# Fitting an antibody Fv to a PqqD family protein

The target is a PqqD family protein from Alphaproteobacteria, possibly a single domain of it, and the binder is an antibody Fv.

Target sequence: MVERSVGPSATVVRNDEVLAAVVDGELVLMSVEQGLYFGLDPIGADIWRRMETAVRVSDLCACLVADYDGDPMQIERDVLDLLGRMADRKLVSVTE

Starting design: VH: QVQLVQSGPEVKKPGTSMKISCKASGFTLTSYRVQWVRQARGQRLEWIGWIRTKDGKTNYAQKFQERVTITRDMSTSTAYMELSSLRSEDTAVYYCAALNLQNPGLLYWGQGTLVTVSS VL: DIQMTQSPSSLSASVGDRVTITCRASQSIGILLNWYQQKPGRAPKLLIYAVSNLQSGVPSRFSGSGSGTDFTLTISSLQPEDFATYYCQQILGLSYTFGQGTKLEIK

This is the structural model for those sequences.
Amino acid sequence: MVERSVGPSATVVRNDEVLAAVVDGELVLMSVEQGLYFGLDPIGADIWRRMETAVRVSDLCACLVADYDGDPMQIERDVLDLLGRMADRKLVSVTE
Amino acid sequence: QVQLVQSGPEVKKPGTSMKISCKASGFTLTSYRVQWVRQARGQRLEWIGWIRTKDGKTNYAQKFQERVTITRDMSTSTAYMELSSLRSEDTAVYYCAALNLQNPGLLYWGQGTLVTVSS
Amino acid sequence: DIQMTQSPSSLSASVGDRVTITCRASQSIGILLNWYQQKPGRAPKLLIYAVSNLQSGVPSRFSGSGSGTDFTLTISSLQPEDFATYYCQQILGLSYTFGQGTKLEIK
């Protein structure tokens, strides 16, 4: 369930060297230093928005559970998976 | 209101230096890249360099590498560009522009500063 | 260093025409491209950021498209106030190079 260095007790924030823009209705992230792309669906885009300032992953999950109709355990797994993939591409900064 | 305000026009002799200020008014330069761009009369926009305000890292176009210094003062939310060893072909309007990558629609331009280099 | 080539360098068109301006990068820049409008004696004005995102307050007749190396600015129905020079700029990596500009004259 936990992706690499990202777990529920971690704190995450956007990397400020990433341009975020809408392309064909999807939010696309692009590193200006690495030139890597990453597309986000609507829920991923909401998660990105919530990381404008540093947030604990467990708090992020709790907010998403409150705001969305879904299984809380599935929401946590999906958030941890997404954050792991984003951390691997250096789109977010992780503090344990 | 929210704007970048540049210092006034300058007339300089060849071989001297000039330094232009670019002050954020109504906001702070906390997470910006401030770029400097010039335009001689009737000519294209020419990129000079940028400074990342977070840590002061700079990058300059090769053409200007040996003559330009870009700095910032976070306590006054002001960026500076100094160009040394001025020549008549440095006569141009100089612009600063502040870009925030996380909010790229929030791009601000200064009003421009005319620098005239003549003997 | 990424070179940006605009085409055409100038053009004349009538009010109501559809106008297309292109910009080509010497290597892929993904979506890291902005379009500016500049009127004589004025600072440039951001029209479009990240290829296709219209800046607040810019009329909907302006649009952008493309990705990678080939990019297009389109004005769907030209208005008299659109007389200006248009620039593309790439913001990938260490330098932020401009195209040479396209001067649009209204007949």

Each chain is numbered sequentially, without an antibody numbering scheme. All structures and binding effects described here are computed predictions, not laboratory measurements.

The starting design sits on the target's strands and adjoining loops. Heavy-chain R33, R52 and K54 form salt bridges with an acidic target loop containing D16 and E17. CDR-H3 lies along target R14 to L19, while the light chain covers a hydrophobic patch including target L19, V23, M30 and V32. This design is the first reference against which mutations are compared.

## Round 1: Heavy-chain S31→K/Q102→N and light-chain L32→I

Heavy-chain S31, in CDR-H1, has no steady contact. Q102, in CDR-H3, packs against target R14 and D16 and hydrogen-bonds to R14 and the backbone of N15 and V18. Light-chain L32, in CDR-L1, touches target L19, M30 and V32.

Predicted affinity rises, and this variant becomes the reference. K31 reaches target D16 and hydrogen-bonds to the E52 backbone, N102 keeps both backbone bonds, and I32 retains target L19 and M30. Lysine plausibly suits the acidic surroundings, but the three mutations share the credit.

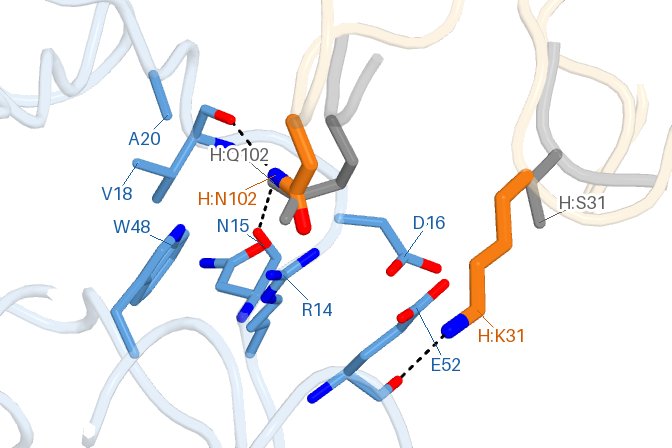
Heavy-chain Q102→N/S31→K near target R14, N15, D16, V18 and E52, with old side chains gray, new ones orange and target residues blue. Only one of the repeated predictions is pictured each time, with dashes for its possible hydrogen bonds; a bond that most other predictions lack is treated as absent in the text.

## Round 2: Heavy-chain N102→Q

N102 rests against target R14 and bonds to the N15 and V18 backbone. The mutation restores the original glutamine.

Predicted affinity falls sharply, and no reliable binding arrangement emerges. The shorter amide probably fits this backbone better, although glutamine did bond there in the starting design, so the preference may depend on the other mutations.

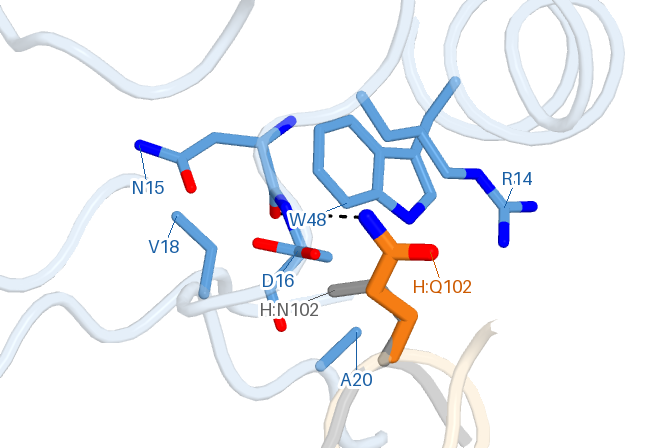
Heavy-chain N102→Q beside target R14, N15 and V18.

## Round 3: Heavy-chain N102→Q and light-chain I31→A/I32→L

The same reversal at the backbone-binding N102 joins two CDR-L1 mutations. Light-chain I31 touches target V23 and M30, and I32 touches target L19 and M30.

Again predicted affinity falls steeply, without a dependable complex. Alanine offers less hydrophobic surface, but N102→Q alone is enough for such a loss.

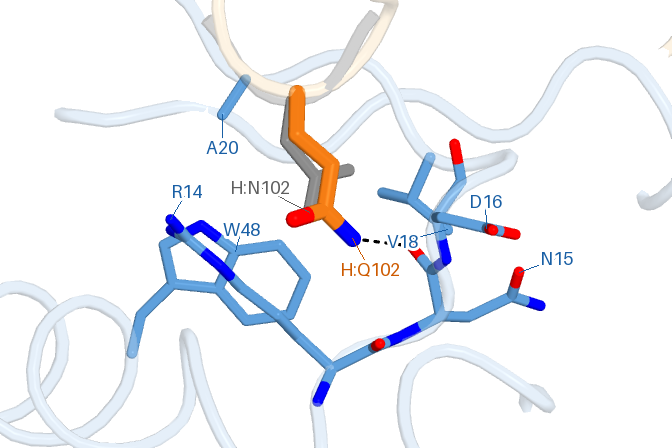
Heavy-chain N102→Q with target R14, N15, D16 and V18.

## Round 4: Heavy-chain P104→A

P104, in CDR-H3, only grazes target L19 and A20.

Predicted affinity falls a long way, and the Fv's placement becomes uncertain. Such light contact hardly explains this; the proline ring may hold the loop in shape.

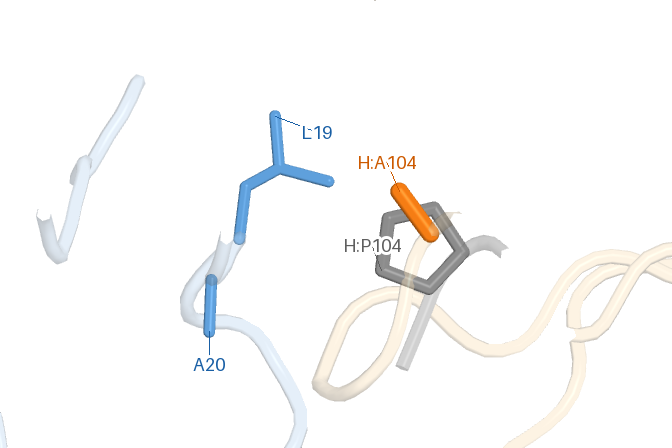
Heavy-chain P104→A next to target L19 and A20.

## Round 5: Light-chain A50→F

A50, in CDR-L2, brushes target A21.

The result is a large fall in predicted affinity, with no convincing bound structure. A phenyl ring probably finds too little room against the target strand.

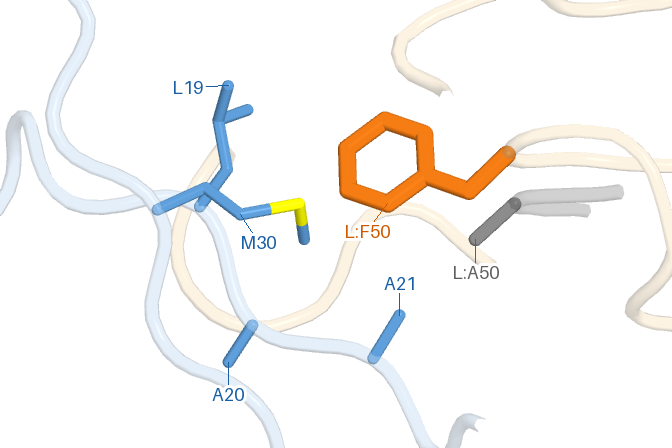
Light-chain A50→F near target L19, A20, A21 and M30.

## Round 6: Heavy-chain R33→T/R52→K/L101→G

R33 in CDR-H1 and R52 in CDR-H2 both form salt bridges with target E17. L101, in CDR-H3, packs against target E17 and L19 and shares a backbone hydrogen bond with A20.

Predicted affinity falls heavily, leaving no trustworthy pose. Losing a charge and a hydrophobic side chain together may be too much, though their costs cannot be separated.

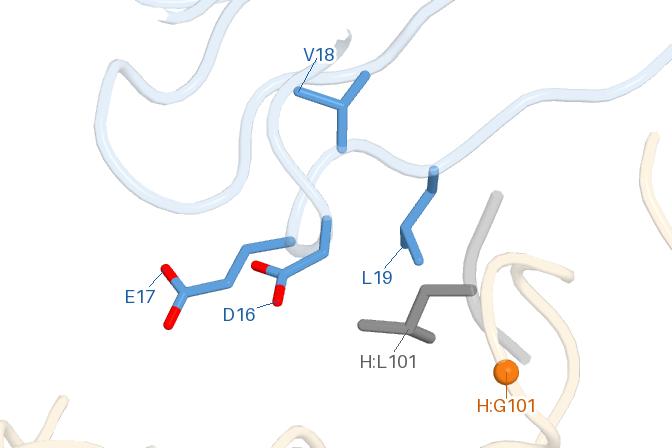
Heavy-chain L101→G beside target E17, V18 and L19.

## Round 7: Heavy-chain L101→F

Here an aromatic ring replaces the leucine lying against target E17 and L19.

Predicted affinity rises, and F101 is carried forward. It keeps the leucine's contacts and extends to target V32. Nearby, heavy-chain N102 adds a backbone bond with target V18, and P104 settles onto target L19 and A20, although light-chain I91 loses its contact with L19. The larger side chain seems to fill the hydrophobic patch more completely.

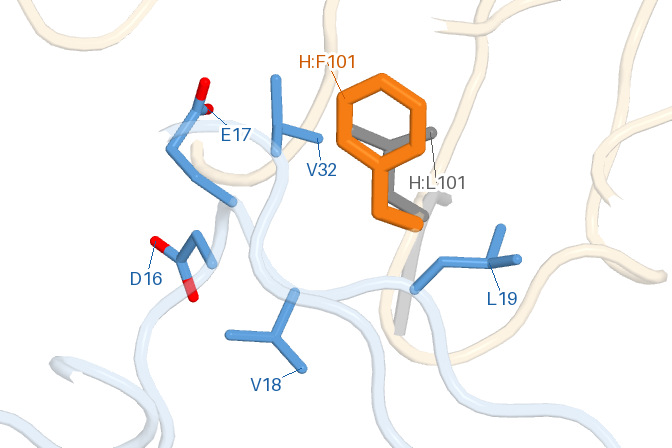
Heavy-chain L101→F among target E17, L19 and V32.

## Round 8: Heavy-chain K31→S/R52→K/L99→F

K31 touches target D16 and the E52 backbone, R52 pairs with target E17, and L99, in CDR-H3, has no lasting contact.

Predicted affinity falls, so the reference stays. K52 preserves the salt bridge and heavy-chain K54 gains one with target D16, but S31 merely skims D16 and loses the E52 bond. That loss is a plausible cause, though F99, still out of contact, could act indirectly.

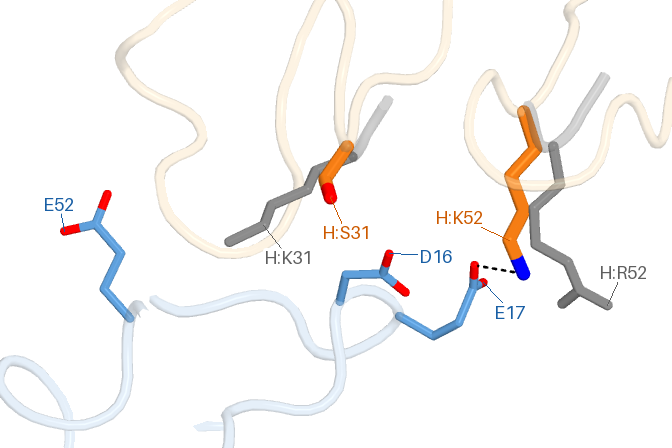
Heavy-chain R52→K/K31→S near target D16, E17 and E52.

## Round 9: Light-chain L94→S

L94, in CDR-L3, makes no steady contact with the target.

Predicted affinity is essentially unchanged, and the mutation is not kept. Serine makes no contact either, consistent with a tolerant position.

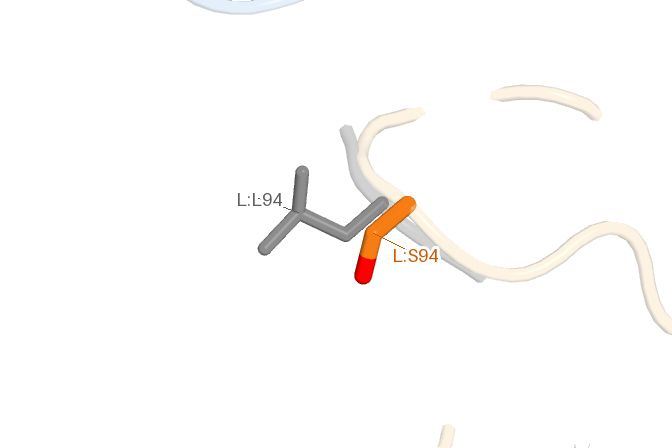
Light-chain L94→S, with no target residue close enough to draw.

## Round 10: Heavy-chain R52→K/G105→E and light-chain V51→A

Heavy-chain R52 packs against target E17 and forms a salt bridge with it. Neither G105 in CDR-H3 nor V51 in CDR-L2 steadily touches the target.

Predicted affinity rises, and all three mutations enter the reference. K52 stays against E17 without the salt bridge, E105 and A51 make no contacts, and light-chain L92 now packs against target V32. The contacts do not clearly explain the gain; the loops may have shifted subtly.

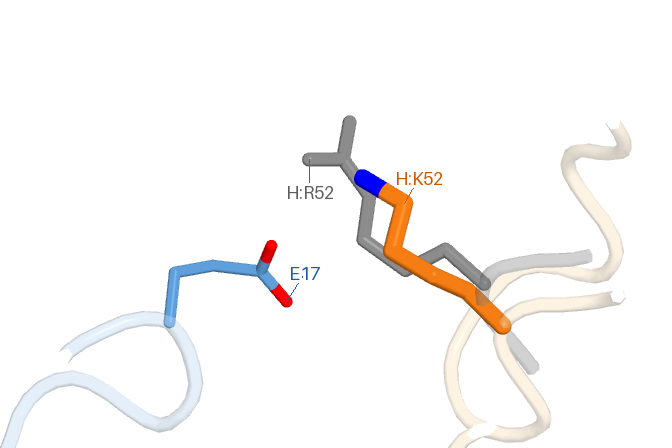
Heavy-chain R52→K beside target E17.

## Round 11: Light-chain N53→D

N53, in CDR-L2, hydrogen-bonds to the backbone of target V22.

Predicted affinity falls markedly. D53 loses the bond and only brushes target A21 and V22. Asparagine can donate a hydrogen bond to a backbone carbonyl and aspartate cannot, which likely matters more than their similar shapes.

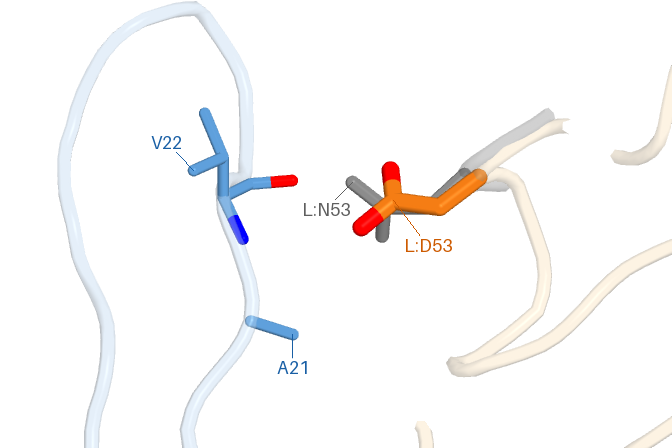
Light-chain N53→D next to target A21 and V22.

## Round 12: Heavy-chain K31→S/R33→F/L99→F

K31 contacts target D16 and the E52 backbone, R33 forms a salt bridge with target E17, and L99 has no steady partner.

Predicted affinity falls severely, and no reliable complex forms in the prediction. Removing two positive charges beside the acidic loop is a possible reason.

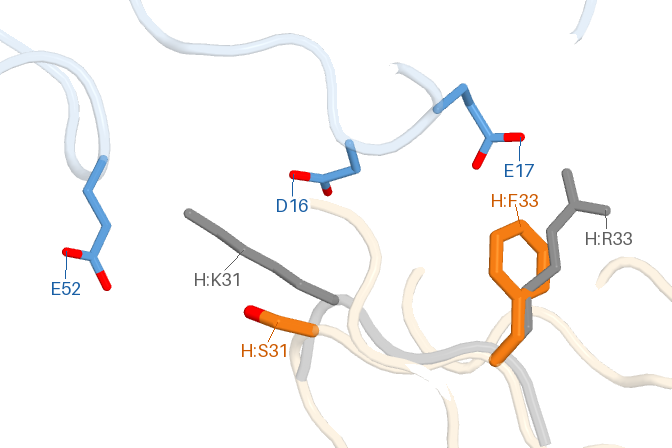
Heavy-chain K31→S/R33→F, superimposed on the reference, near target D16, E17 and E52.

## Round 13: Heavy-chain R33→F

This round isolates the replacement of the arginine paired with target E17.

A steep fall in predicted affinity follows, again without a settled pose. In this reference, where heavy-chain K52 lacks its own salt bridge to E17, the arginine's charge may be hard to spare.

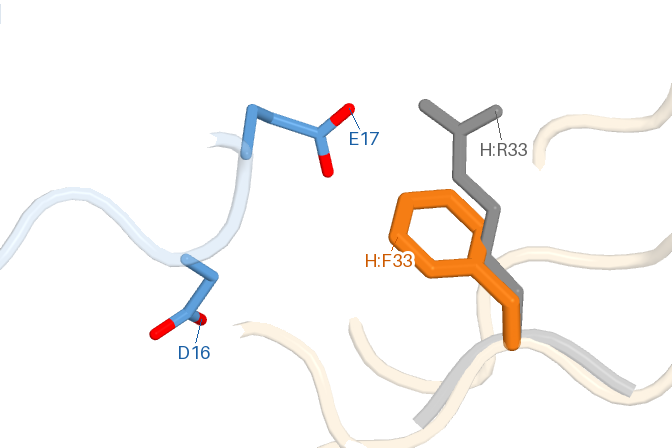
Heavy-chain R33→F, superimposed on the reference, beside target D16 and E17.

## Round 14: Light-chain S95→P

S95, in CDR-L3, has no persistent target contact.

Predicted affinity falls drastically, and the Fv cannot be placed with confidence. No direct contact accounts for this, but proline restricts the backbone and may distort the loop.

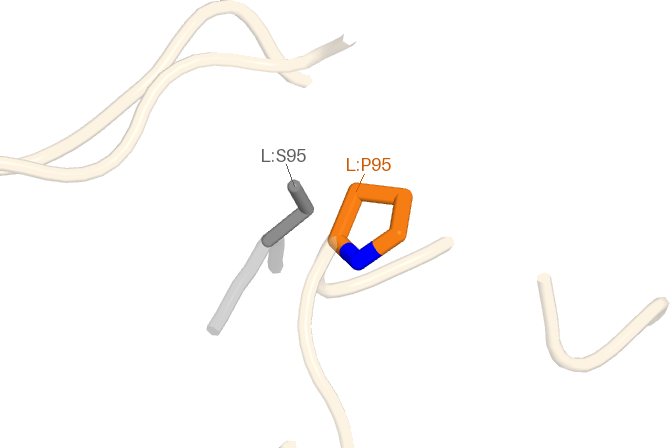
Light-chain S95→P, with no target residue within drawing range.

## Round 15: Heavy-chain R33→F and light-chain L92→H/L94→S

Heavy-chain R33 pairs with target E17. In CDR-L3, L92 packs against target V32, while L94 makes no contact.

Predicted affinity rises, making this variant the reference. F33 packs against target E17, H92 lightly touches target V32 and G35, and S94 remains free. Heavy-chain K31 loses its contact with target D16, and light-chain I31 loses a backbone hydrogen bond to target Y37.

These contacts do not explain the gain. Since R33→F alone is strongly unfavorable on the same reference, the CDR-L3 mutations evidently change its effect, perhaps by adjusting how the Fv sits.

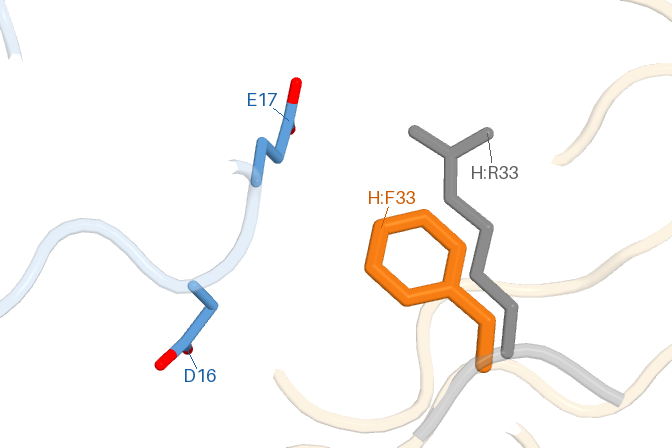
Heavy-chain R33→F with target D16 and E17.

## Round 16: Heavy-chain K31→S/T53→F/N103→S

K31 bonds to the backbone of target E52. T53, in CDR-H2, has no steady contact, and N103, in CDR-H3, grazes target R14.

Predicted affinity falls sharply, with no credible pose. The missing lysine, the added bulk or an altered CDR-H3 could each contribute.

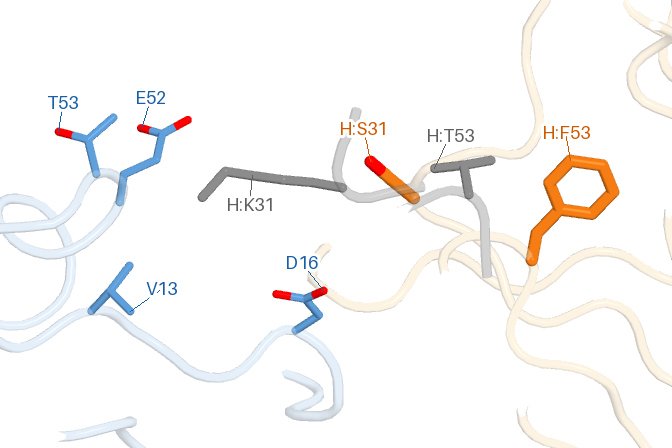
Heavy-chain K31→S/T53→F near target D16, E52 and T53.

## Round 17: Heavy-chain K31→S/L106→K and light-chain S95→P

Of these residues, only heavy-chain K31 steadily contacts the target, at the E52 backbone. L106 lies in CDR-H3 and S95 in CDR-L3.

Predicted affinity falls greatly, and the binding arrangement is unresolved. S95→P caused a similar loss alone in round 14, so the other mutations need not be responsible.

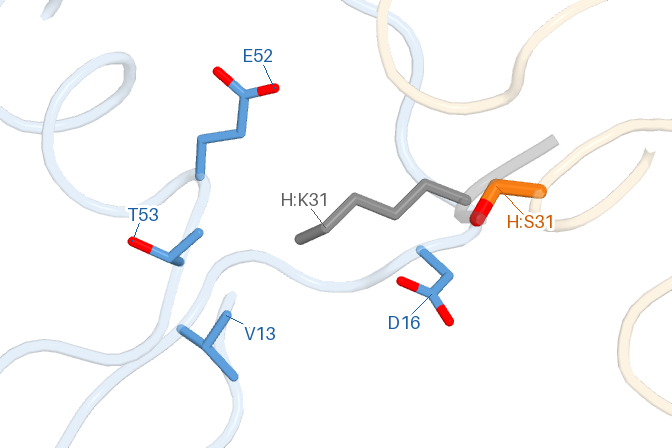
Heavy-chain K31→S near target D16 and E52.

## The resulting design

The best design comes from round 15. It carries heavy-chain S31→K/R33→F/R52→K/L101→F/Q102→N/G105→E and light-chain L32→I/V51→A/L92→H/L94→S. Its predicted affinity is far above the start's, and its modelled interface is moderately confident.

Final design: VH: QVQLVQSGPEVKKPGTSMKISCKASGFTLTKYFVQWVRQARGQRLEWIGWIKTKDGKTNYAQKFQERVTITRDMSTSTAYMELSSLRSEDTAVYYCAALNFNNPELLYWGQGTLVTVSS VL: DIQMTQSPSSLSASVGDRVTITCRASQSIGIILNWYQQKPGRAPKLLIYAASNLQSGVPSRFSGSGSGTDFTLTISSLQPEDFATYYCQQIHGSSYTFGQGTKLEIK

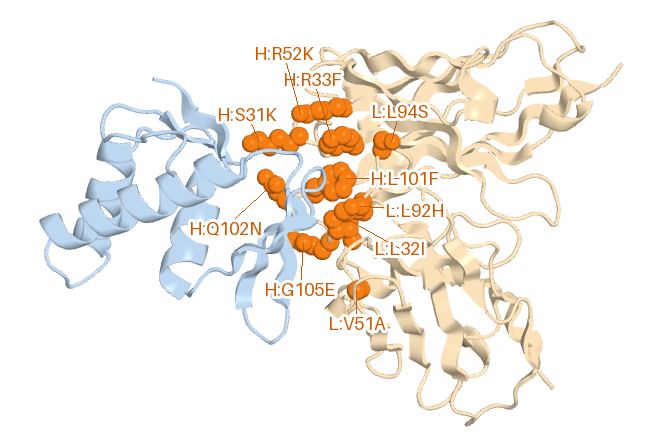
The whole final complex, with the target pale blue, the binder pale orange and side chains that differ from the start as orange spheres.

## What this target wants from a binder

The predictions favor hydrophobic cover over target L19, M30 and V32, supplied by an aromatic ring at heavy-chain 101, proline at heavy-chain 104 and isoleucines at light-chain 31 and 32. They also favor short amides that bond to the target's backbone: heavy-chain N102 at target N15 and V18, and light-chain N53 at target V22.

Around the acidic loop, they favor positive charge. In the final model, heavy-chain K52 and K54 form salt bridges with target E17 and D16, respectively, and K31 bonds to the target E52 backbone. Every variant that removes K31 fares worse, though none tests that mutation alone. Phenylalanine at heavy-chain 33 is favored only alongside light-chain L92→H/L94→S.

The predictions argue against bulk at light-chain 50, aspartate at light-chain 53, proline at light-chain 95, alanine at heavy-chain 104 and a return to glutamine at heavy-chain 102. Even positions with little target contact deserve care, probably because they shape the loops that carry the interface.